The starting design was a 63-residue minibinder that laid two helices against a mostly helical face of profilin, an actin-binding protein, here from scallops (Pectinidae).

Starting binder: MSKKKKKRLKRAEEFKKAIDEYLKSVEKFLKEIGVSEEERKEIMKEVTNVANVLYATVLYFIQ

Target profilin: MELQRIDSISLKEEYLLKIWEDYVLENIVEANSCQMAIFDRRTKRRIIGTENFKIQACELSHIAEGVLYPDLVVRNGVTVCGRHYDVRLADGKQGIYARAEEYGCTVCRTQSLLILCVNDSRAVASECNEQVMKLGDFLFQAGM

Modelled complex:
């Protein structure tokens, strides 16, 4: 009975996270022709994201360190989902903005999350970056 | 208010109801397994805070 109740609670959590995911992806991904995912900053567990956002564990670990220690990323860049990006801005606190020609990559840290977004060639990379950073700022100030 | 915004607000209300049902289920479960009232209060405070941030995010996107 307790195991069945735990499974029922877990299903309700999945439902809530799915609704939250739909809102976030609808307003950022569909609006900007981009791919994104949100990870727990400590565990690196994926919380939400687009189906095609397939980051490697080593890529994510490097980014998680580089957002706080920009010397790790400013010269050699970052790799996200197999594409290499040259870092254009890294403030050592909240974010990394990186480019590969017209492709853009945004990393935003909140208190507990890492938000990653990559655009395709049809999107304006600076607009994608702005929306992701604004969401990250909102989440940070709301306590997440 | 636009028709699209009205539909988003209705969906947000449904999300709030789902949150409330989830919180009730968590508290009921904690009582059933014998978690003390003091510990239940602290656990429910944290779970509620997270759920409120999820709801606030949904409202953030409604323009």
């Amino acid at each position: 009975m307790e195991l069945q109740r735990i499974d029922s609670i877990s299903l309700k959590e999945e439902y809530l996270l799915k609704i939250w995911e739909d809102y976030v992806l609808e307003n950022i991904v569909e609006a900007n022709s981009c791919q994104m995912a949100i990870f727990d900053r400590r565990t690196k567990r994926r919380i939400i994201g687009t189906e095609n956002f397939k980051i490697q564990a080593c890529e994510l670990s490097h980014i998680a360190e580089g957002v706080l220690y920009p010397d790790l990323v400013v010269r050699n860049g970052v790799t996200v989902c197999g594409r290499h990006y040259d870092v254009r801005l890294a403030d050592g606190k909240q974010g990394i903005y990186a480019r590969a020609e017209e492709y853009g990559c945004t990393v935003c840290r909140t208190q507990s999350l890492l938000i990653l977004c990559v655009n395709d060639s049809r999107a304006v990379a600076s607009e994608c970056n702005e929306q992701v950073m604004k969401l990250g700022d909102f989440l940070f100030q709301a306590g997440m | 208010m636009s028709k699209k915004k009205k539909k988003r607000l209705k969906r947000a209300e449904e999300f709030k109801k789902a949150i409330d049902e989830y919180l009730k289920s968590v508290e009921k479960f904690l009582k059933e397994i014998g978690v003390s009232e003091e510990e239940r209060k602290e656990i429910m405070k944290e779970v509620t805070n997270v759920a409120n941030v999820l709801y606030a995010t949904v409202l953030y996107f409604i323009q």

All structures and binding outcomes described here were computed rather than measured.

The binder's first helix ran along profilin's N-terminal region, setting Phe15, Tyr22 and Phe29 against a strip that included the target's Ile6, Ile9, Leu16 and Ile19. The second helix covered profilin's Trp20 and Tyr23 and reached Phe138 near its C-terminus. Each new design was made from the best one so far, the current lead, and compared with it.

## Design 1: positions 11, 18, 29 and 57

When p.Arg11Asn/p.Ala18Lys/p.Phe29Tyr/p.Thr57Ser was introduced, the predicted verdict for binding was severe impairment. The original residues had touched profilin's Tyr23, Tyr15, the patch around Ile6, and Trp20, respectively. The variant could not be placed reliably, and no single mutation could be blamed.

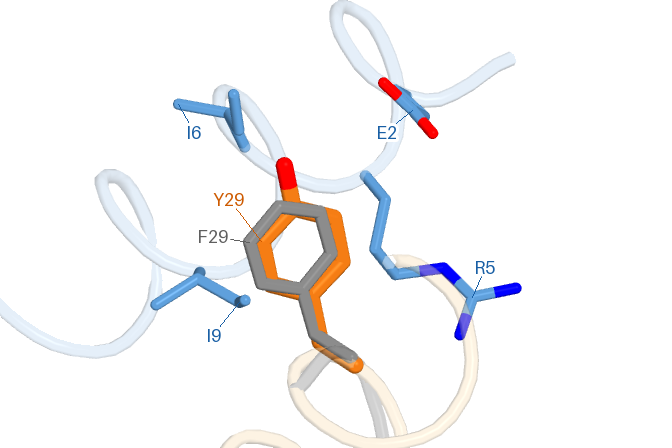
The p.Phe29Tyr mutation laid onto the earlier pose, with the old side chain gray, the new one orange, and target Glu2, Arg5, Ile6 and Ile9 blue. The close-ups each come from a single predicted structure, whose polar contacts are dashed; the description keeps to bonds found in a majority of the models.

## Design 2: position 22

Think of p.Tyr22Arg as a large downgrade to predicted binding. The tyrosine had rested against profilin's Ile9, Lys12, Glu13 and Leu16, whereas the arginine variant found no dependable binding position. A flexible cation was probably a poor substitute for a ring between hydrophobic side chains and beside a lysine.

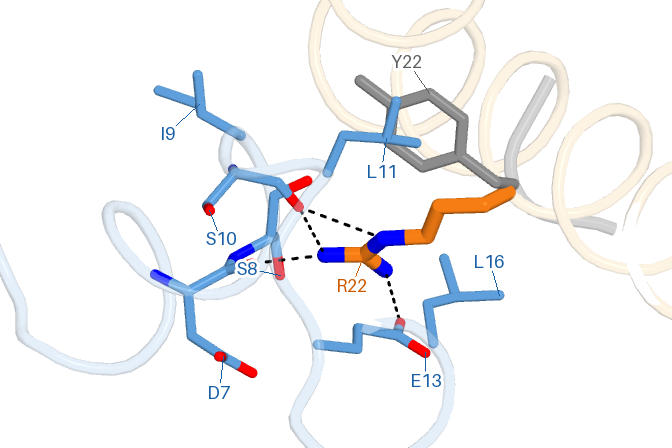
The p.Tyr22Arg site near target Ile9, Glu13 and Leu16.

## Design 3: position 32

The p.Glu32Phe variant lost predicted affinity. A salt bridge to profilin's Arg5 gave way to packing against its Glu2 and Arg5, suggesting that this charged spot valued a counter-charge over an aromatic surface.

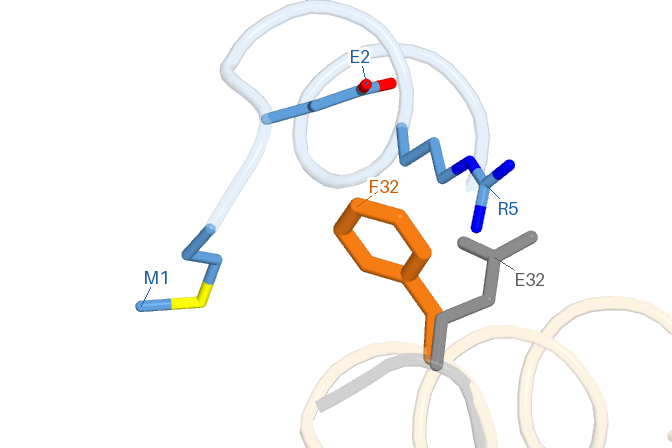
The p.Glu32Phe site by target Glu2 and Arg5, with the old binder laid onto the new pose.

## Design 4: position 56

With p.Ala56Pro, the computed verdict was much weaker binding. Alanine had touched profilin's Phe138, but no trustworthy complex emerged with proline. Lacking the amide hydrogen that a helix needs, proline may have distorted the binder's second helix.

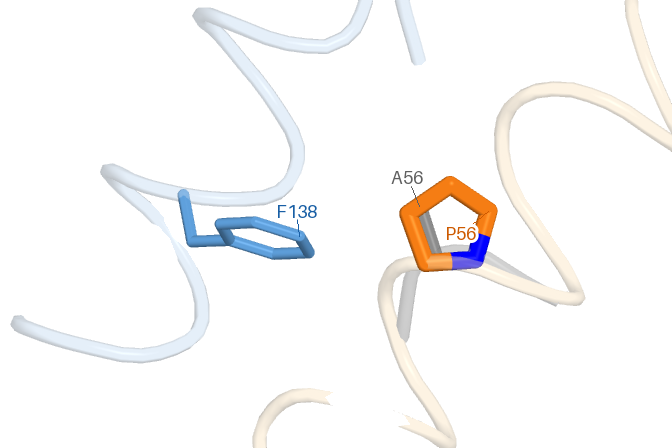
The p.Ala56Pro mutation laid onto the earlier pose beside target Phe138.

## Design 5: position 58

The p.Val58Tyr mutation amounted to a downgrade in modelled binding. Tyrosine kept valine's contact with profilin's Tyr23 and also reached its Ile19. Although other contacts appeared, the binder's Arg8 and Ala12 lost their hydrogen bonds to the target, so the bulky ring may have disturbed the surrounding fit.

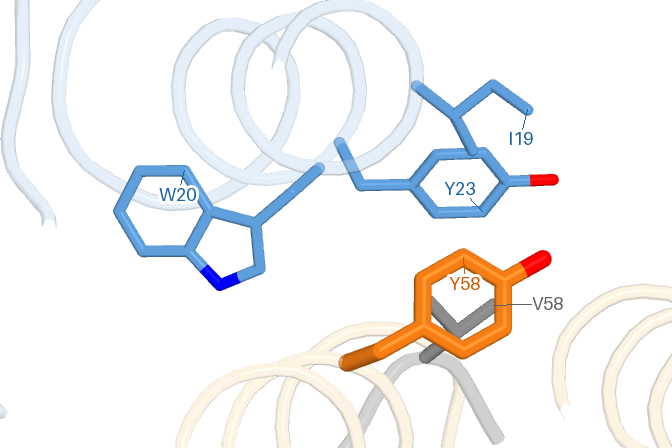
The p.Val58Tyr site with target Ile19, Trp20 and Tyr23.

## Design 6: positions 8, 50, 56 and 61

The p.Arg8Trp/p.Val50Arg/p.Ala56Lys/p.Phe61Leu variant gained predicted affinity and became the current lead. The binder's Trp8 traded a hydrogen bond to target Asn27 for packing on target Tyr23 and Glu26. Its Arg50, like the valine before it, only grazed profilin, and its Lys56 stayed against target Phe138. Leucine at position 61 kept profilin's Val24, Asn27 and Ile28 as neighbours while exchanging Leu135 for Tyr23.

Elsewhere, the binder's Ser25 and Thr57 lost hydrogen bonds, but Thr57 reached target Leu139 and binder Ile62 met target Tyr23. Closer packing around that tyrosine was a plausible cause of the gain, though the mutations could not be credited separately.

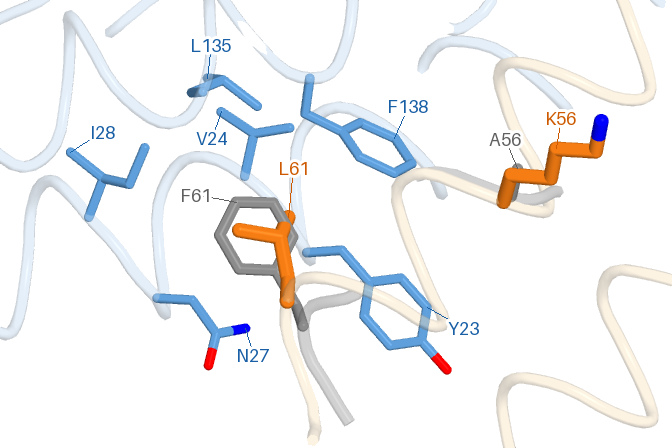
The p.Phe61Leu/p.Ala56Lys sites with target Tyr23, Val24, Asn27 and Phe138.

## Design 7: position 54

Once p.Leu54Ile was introduced, the prediction was a steep fall in binding. Leucine had contacted profilin's Trp20 and Met144, with a backbone hydrogen bond to the tryptophan. Isoleucine retained only the tryptophan packing, and a new salt bridge from binder Lys4 to target Glu26 did not compensate. Branching nearer the backbone apparently spoiled the fit, even at equal size.

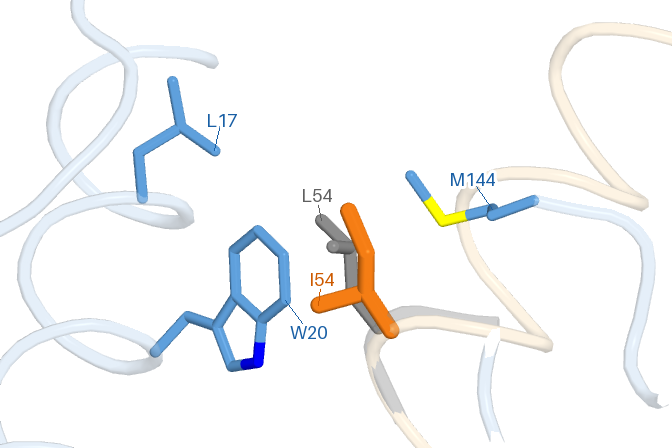
The p.Leu54Ile site with target Leu17, Trp20 and Met144.

## Design 8: position 25

Think of p.Ser25Glu as neutral for predicted binding. Glutamate kept serine's contact with profilin's Lys12 and added a salt bridge to its Arg5. The cost of drawing a charge out of water may have cancelled the attraction, and the mutation was not kept.

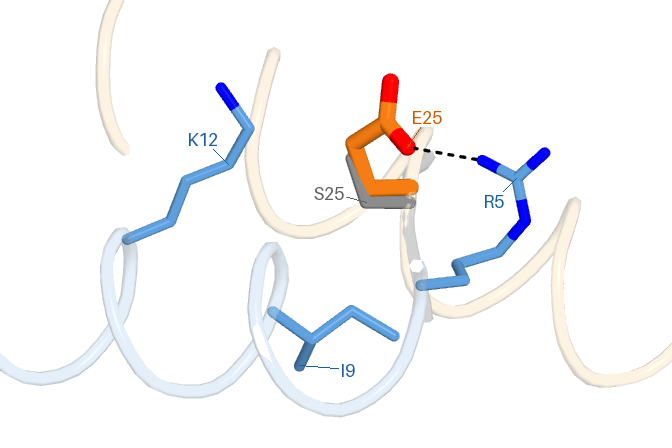
The p.Ser25Glu site with target Arg5, Ile9 and Lys12.

## Design 9: position 60

The p.Tyr60Lys variant lost a great deal of computed affinity. Tyrosine had spanned profilin's Leu135 and Phe138, while lysine touched only the latter, and binder Thr57 parted from target Leu139. This hydrophobic patch seemed to prefer a broad ring to a slender charged chain.

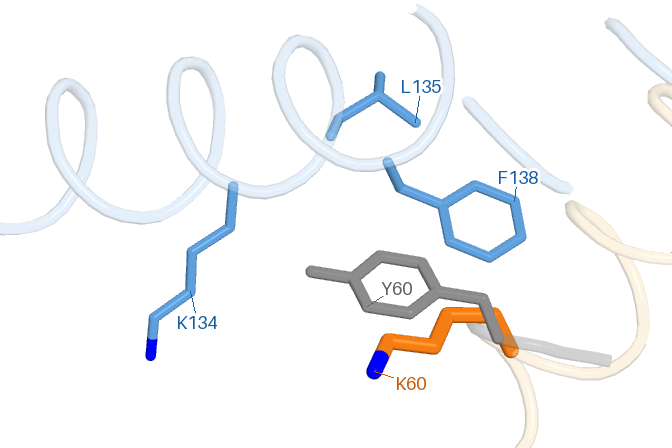
The p.Tyr60Lys site with target Lys134, Leu135 and Phe138.

## Design 10: positions 8 and 28

When p.Trp8Lys/p.Lys28Glu was introduced, the predicted verdict was improvement, making this the current lead. The binder's Lys8 preserved the backbone hydrogen bond and packing with target Tyr23 but no longer touched target Glu26. At position 28, a lysine close to profilin's Arg5 became a glutamate that just brushed it. Relief of charge repulsion was a reasonable explanation, although neither mutation was tested alone.

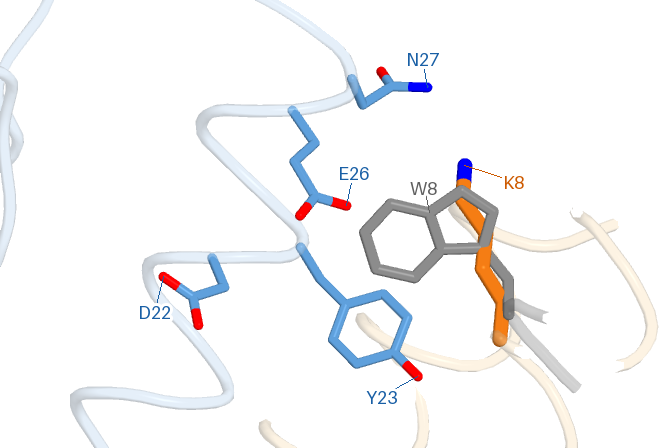
The p.Trp8Lys site with target Tyr23, Glu26 and Asn27.

## Design 11: positions 11 and 15

The p.Arg11Leu/p.Phe15Leu pair was a major downgrade to modelled binding. The binder's Leu11 still met profilin's Tyr23 but could not make arginine's salt bridges to target Asp22 and Glu26. Its Leu15 touched target Leu16 and Ile19, as the larger phenylalanine had. Lost charge pairing, reduced hydrophobic bulk or both could have been responsible.

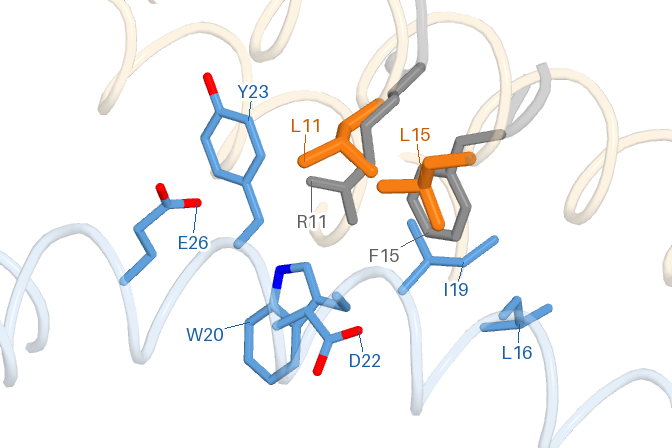
The p.Arg11Leu/p.Phe15Leu sites with target Leu16, Ile19, Asp22, Tyr23 and Glu26.

## Design 12: position 58

The p.Val58Ile variant gained computed affinity and took over as the current lead. Isoleucine held on to profilin's Tyr23 and also reached its Trp20, although the binder lost a salt bridge to target Glu26 and a hydrogen bond to target Lys12. One extra carbon probably filled a space that had suited the much larger tyrosine poorly.

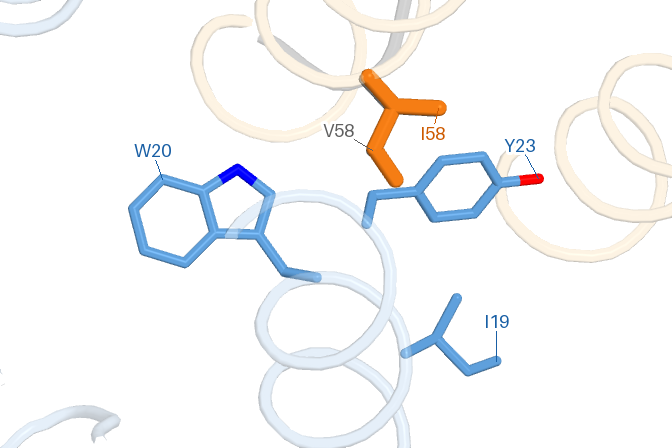
The p.Val58Ile site with target Ile19, Trp20 and Tyr23.

## Design 13: positions 28 and 33

With p.Glu28Leu/p.Ile33Val, the predicted verdict was essentially no change, so the current lead stood. In that lead, binder Glu28 had formed a salt bridge with profilin's Arg5, and leucine packed against the arginine instead. Valine preserved isoleucine's contact with target Glu2. Avoiding a positive charge at position 28 may have mattered more than supplying a negative one.

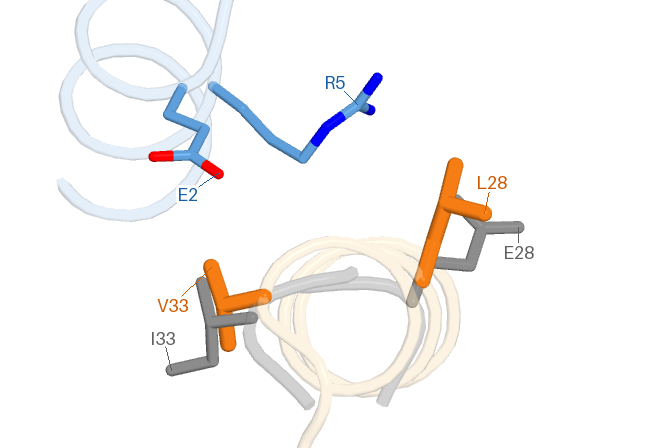
The p.Glu28Leu/p.Ile33Val sites with target Glu2 and Arg5.

## Design 14: positions 56 and 60

Think of p.Lys56Arg/p.Tyr60Glu as a heavy downgrade to expected binding. Both positions still touched profilin's Phe138, but among other changes, binder Thr57 left target Leu139 and binder Arg11 lost its bridge to target Asp22. Together with design 9, this suggested that removing the ring was costly, though the new arginine may have contributed.

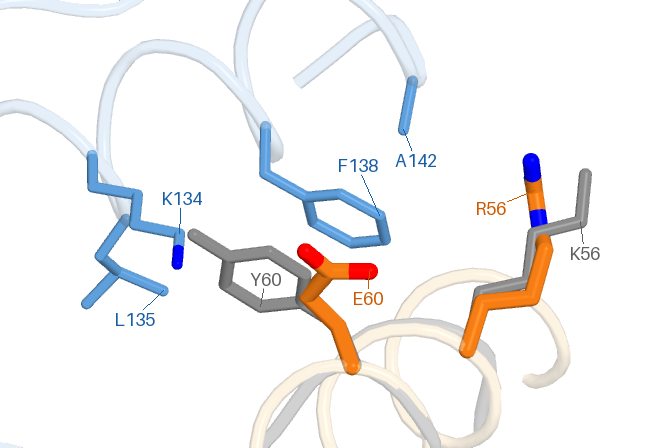
The p.Lys56Arg/p.Tyr60Glu sites with target Lys134, Leu135, Phe138 and Ala142.

## Design 15: positions 21, 29, 32 and 53

The p.Glu21Gln/p.Phe29Glu/p.Glu32Gly/p.Val53Leu variant lost predicted affinity by a wide margin. Phenylalanine had covered profilin's Arg5, Ile6 and Ile9, whereas glutamate only hydrogen-bonded to its Ser8. Glycine removed a salt bridge to target Arg5. Binder position 21 had little contact to lose, and position 53 stayed on target Ala142 and Met144, leaving the mutations at 29 and 32 as the likelier causes.

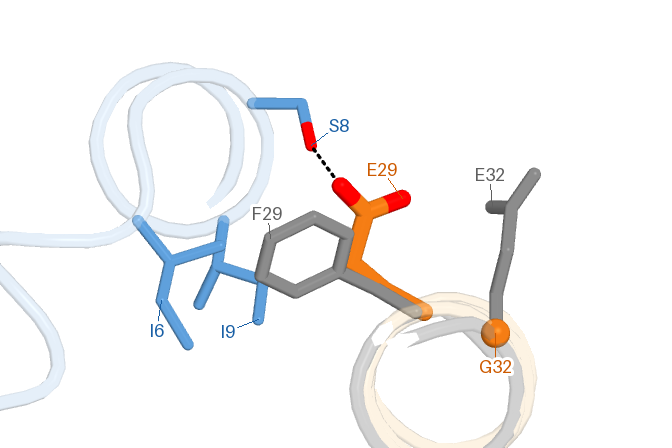
The p.Phe29Glu/p.Glu32Gly sites by target Ile6, Ser8 and Ile9, with the old binder laid onto the new pose.

## Design 16: positions 29 and 61

When p.Phe29Glu/p.Leu61Thr was introduced, the computed verdict was severe impairment. Glutamate again abandoned the phenylalanine's patch, pairing with profilin's Ser8 and Lys12. Threonine hydrogen-bonded to target Asn27 but lost leucine's packing on target Tyr23 and Val24, and the binder shifted. The new polar contacts apparently could not replace the hydrophobic ones.

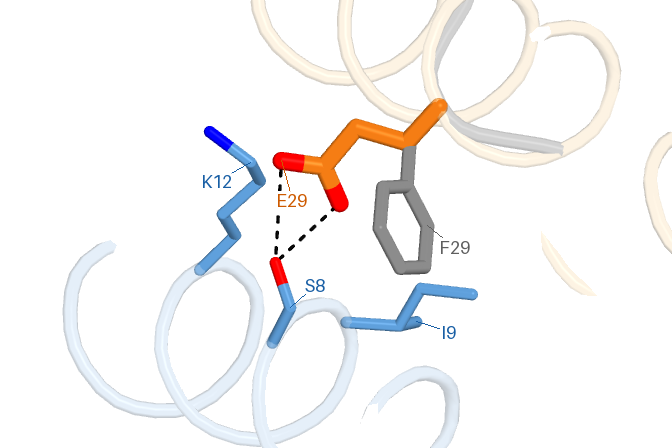
The p.Phe29Glu site by target Ser8, Ile9 and Lys12, with the old binder laid onto the new pose.

## Design 17: position 8

The p.Lys8Val mutation was a downgrade to predicted binding. Valine made the same backbone hydrogen bond and packing with profilin's Tyr23 as lysine, so the contacts did not explain the loss. Its weaker tendency to form helices was one possibility.

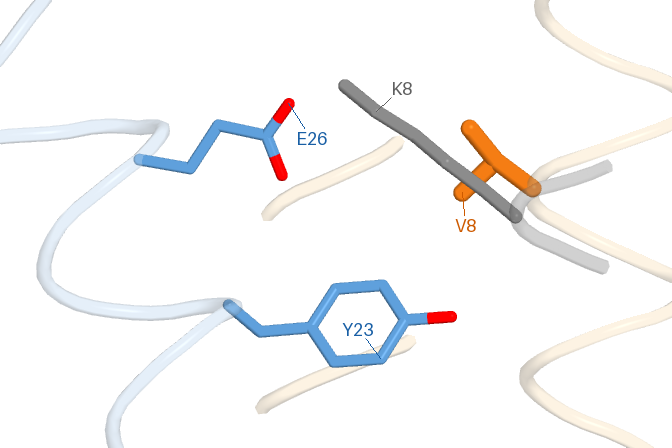
The p.Lys8Val site with target Tyr23 and Glu26.

## What the predictions favored

Design 12 was the best overall, with a confidently modelled interface and far better predicted binding than the start. It carried p.Arg8Lys/p.Lys28Glu/p.Val50Arg/p.Ala56Lys/p.Val58Ile/p.Phe61Leu.

Final binder: MSKKKKKKLKRAEEFKKAIDEYLKSVEEFLKEIGVSEEERKEIMKEVTNRANVLYKTILYLIQ

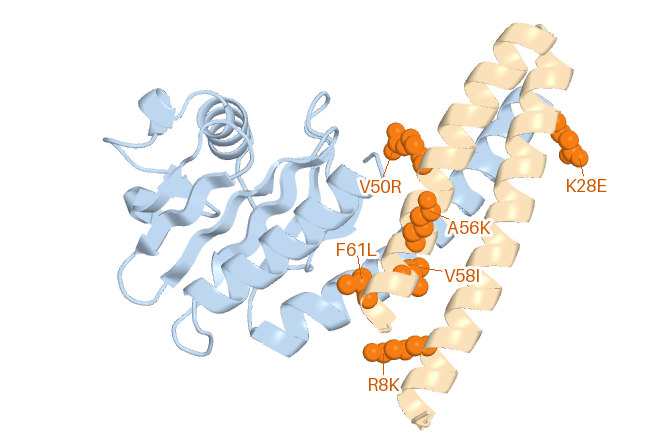
The final complex, with profilin pale blue, the binder pale orange and side chains that differ from the start as orange spheres.

On the binder's first helix, the predictions favored aromatic rings at 22 and 29, and possibly 15, over profilin's strip of Ile6, Ile9, Leu16 and Ile19. Complementary charges flanked them: glutamate at 32 and an acidic or neutral residue at 28 faced target Arg5, while arginine at 11, only ever changed together with 15, paired with target Asp22. At position 8, lysine fared better than valine.

On the second helix, they favored closely fitted aliphatic side chains around profilin's Trp20 and Tyr23, namely leucine at 54, isoleucine at 58 and, less certainly, leucine at 61. Tyrosine at 60 was preferred against target Phe138.

The predictions argued against replacing the interface rings with charged residues, putting proline in the second helix, and using isoleucine at 54 or tyrosine at 58. A positive charge beside profilin's Arg5 was probably also best avoided.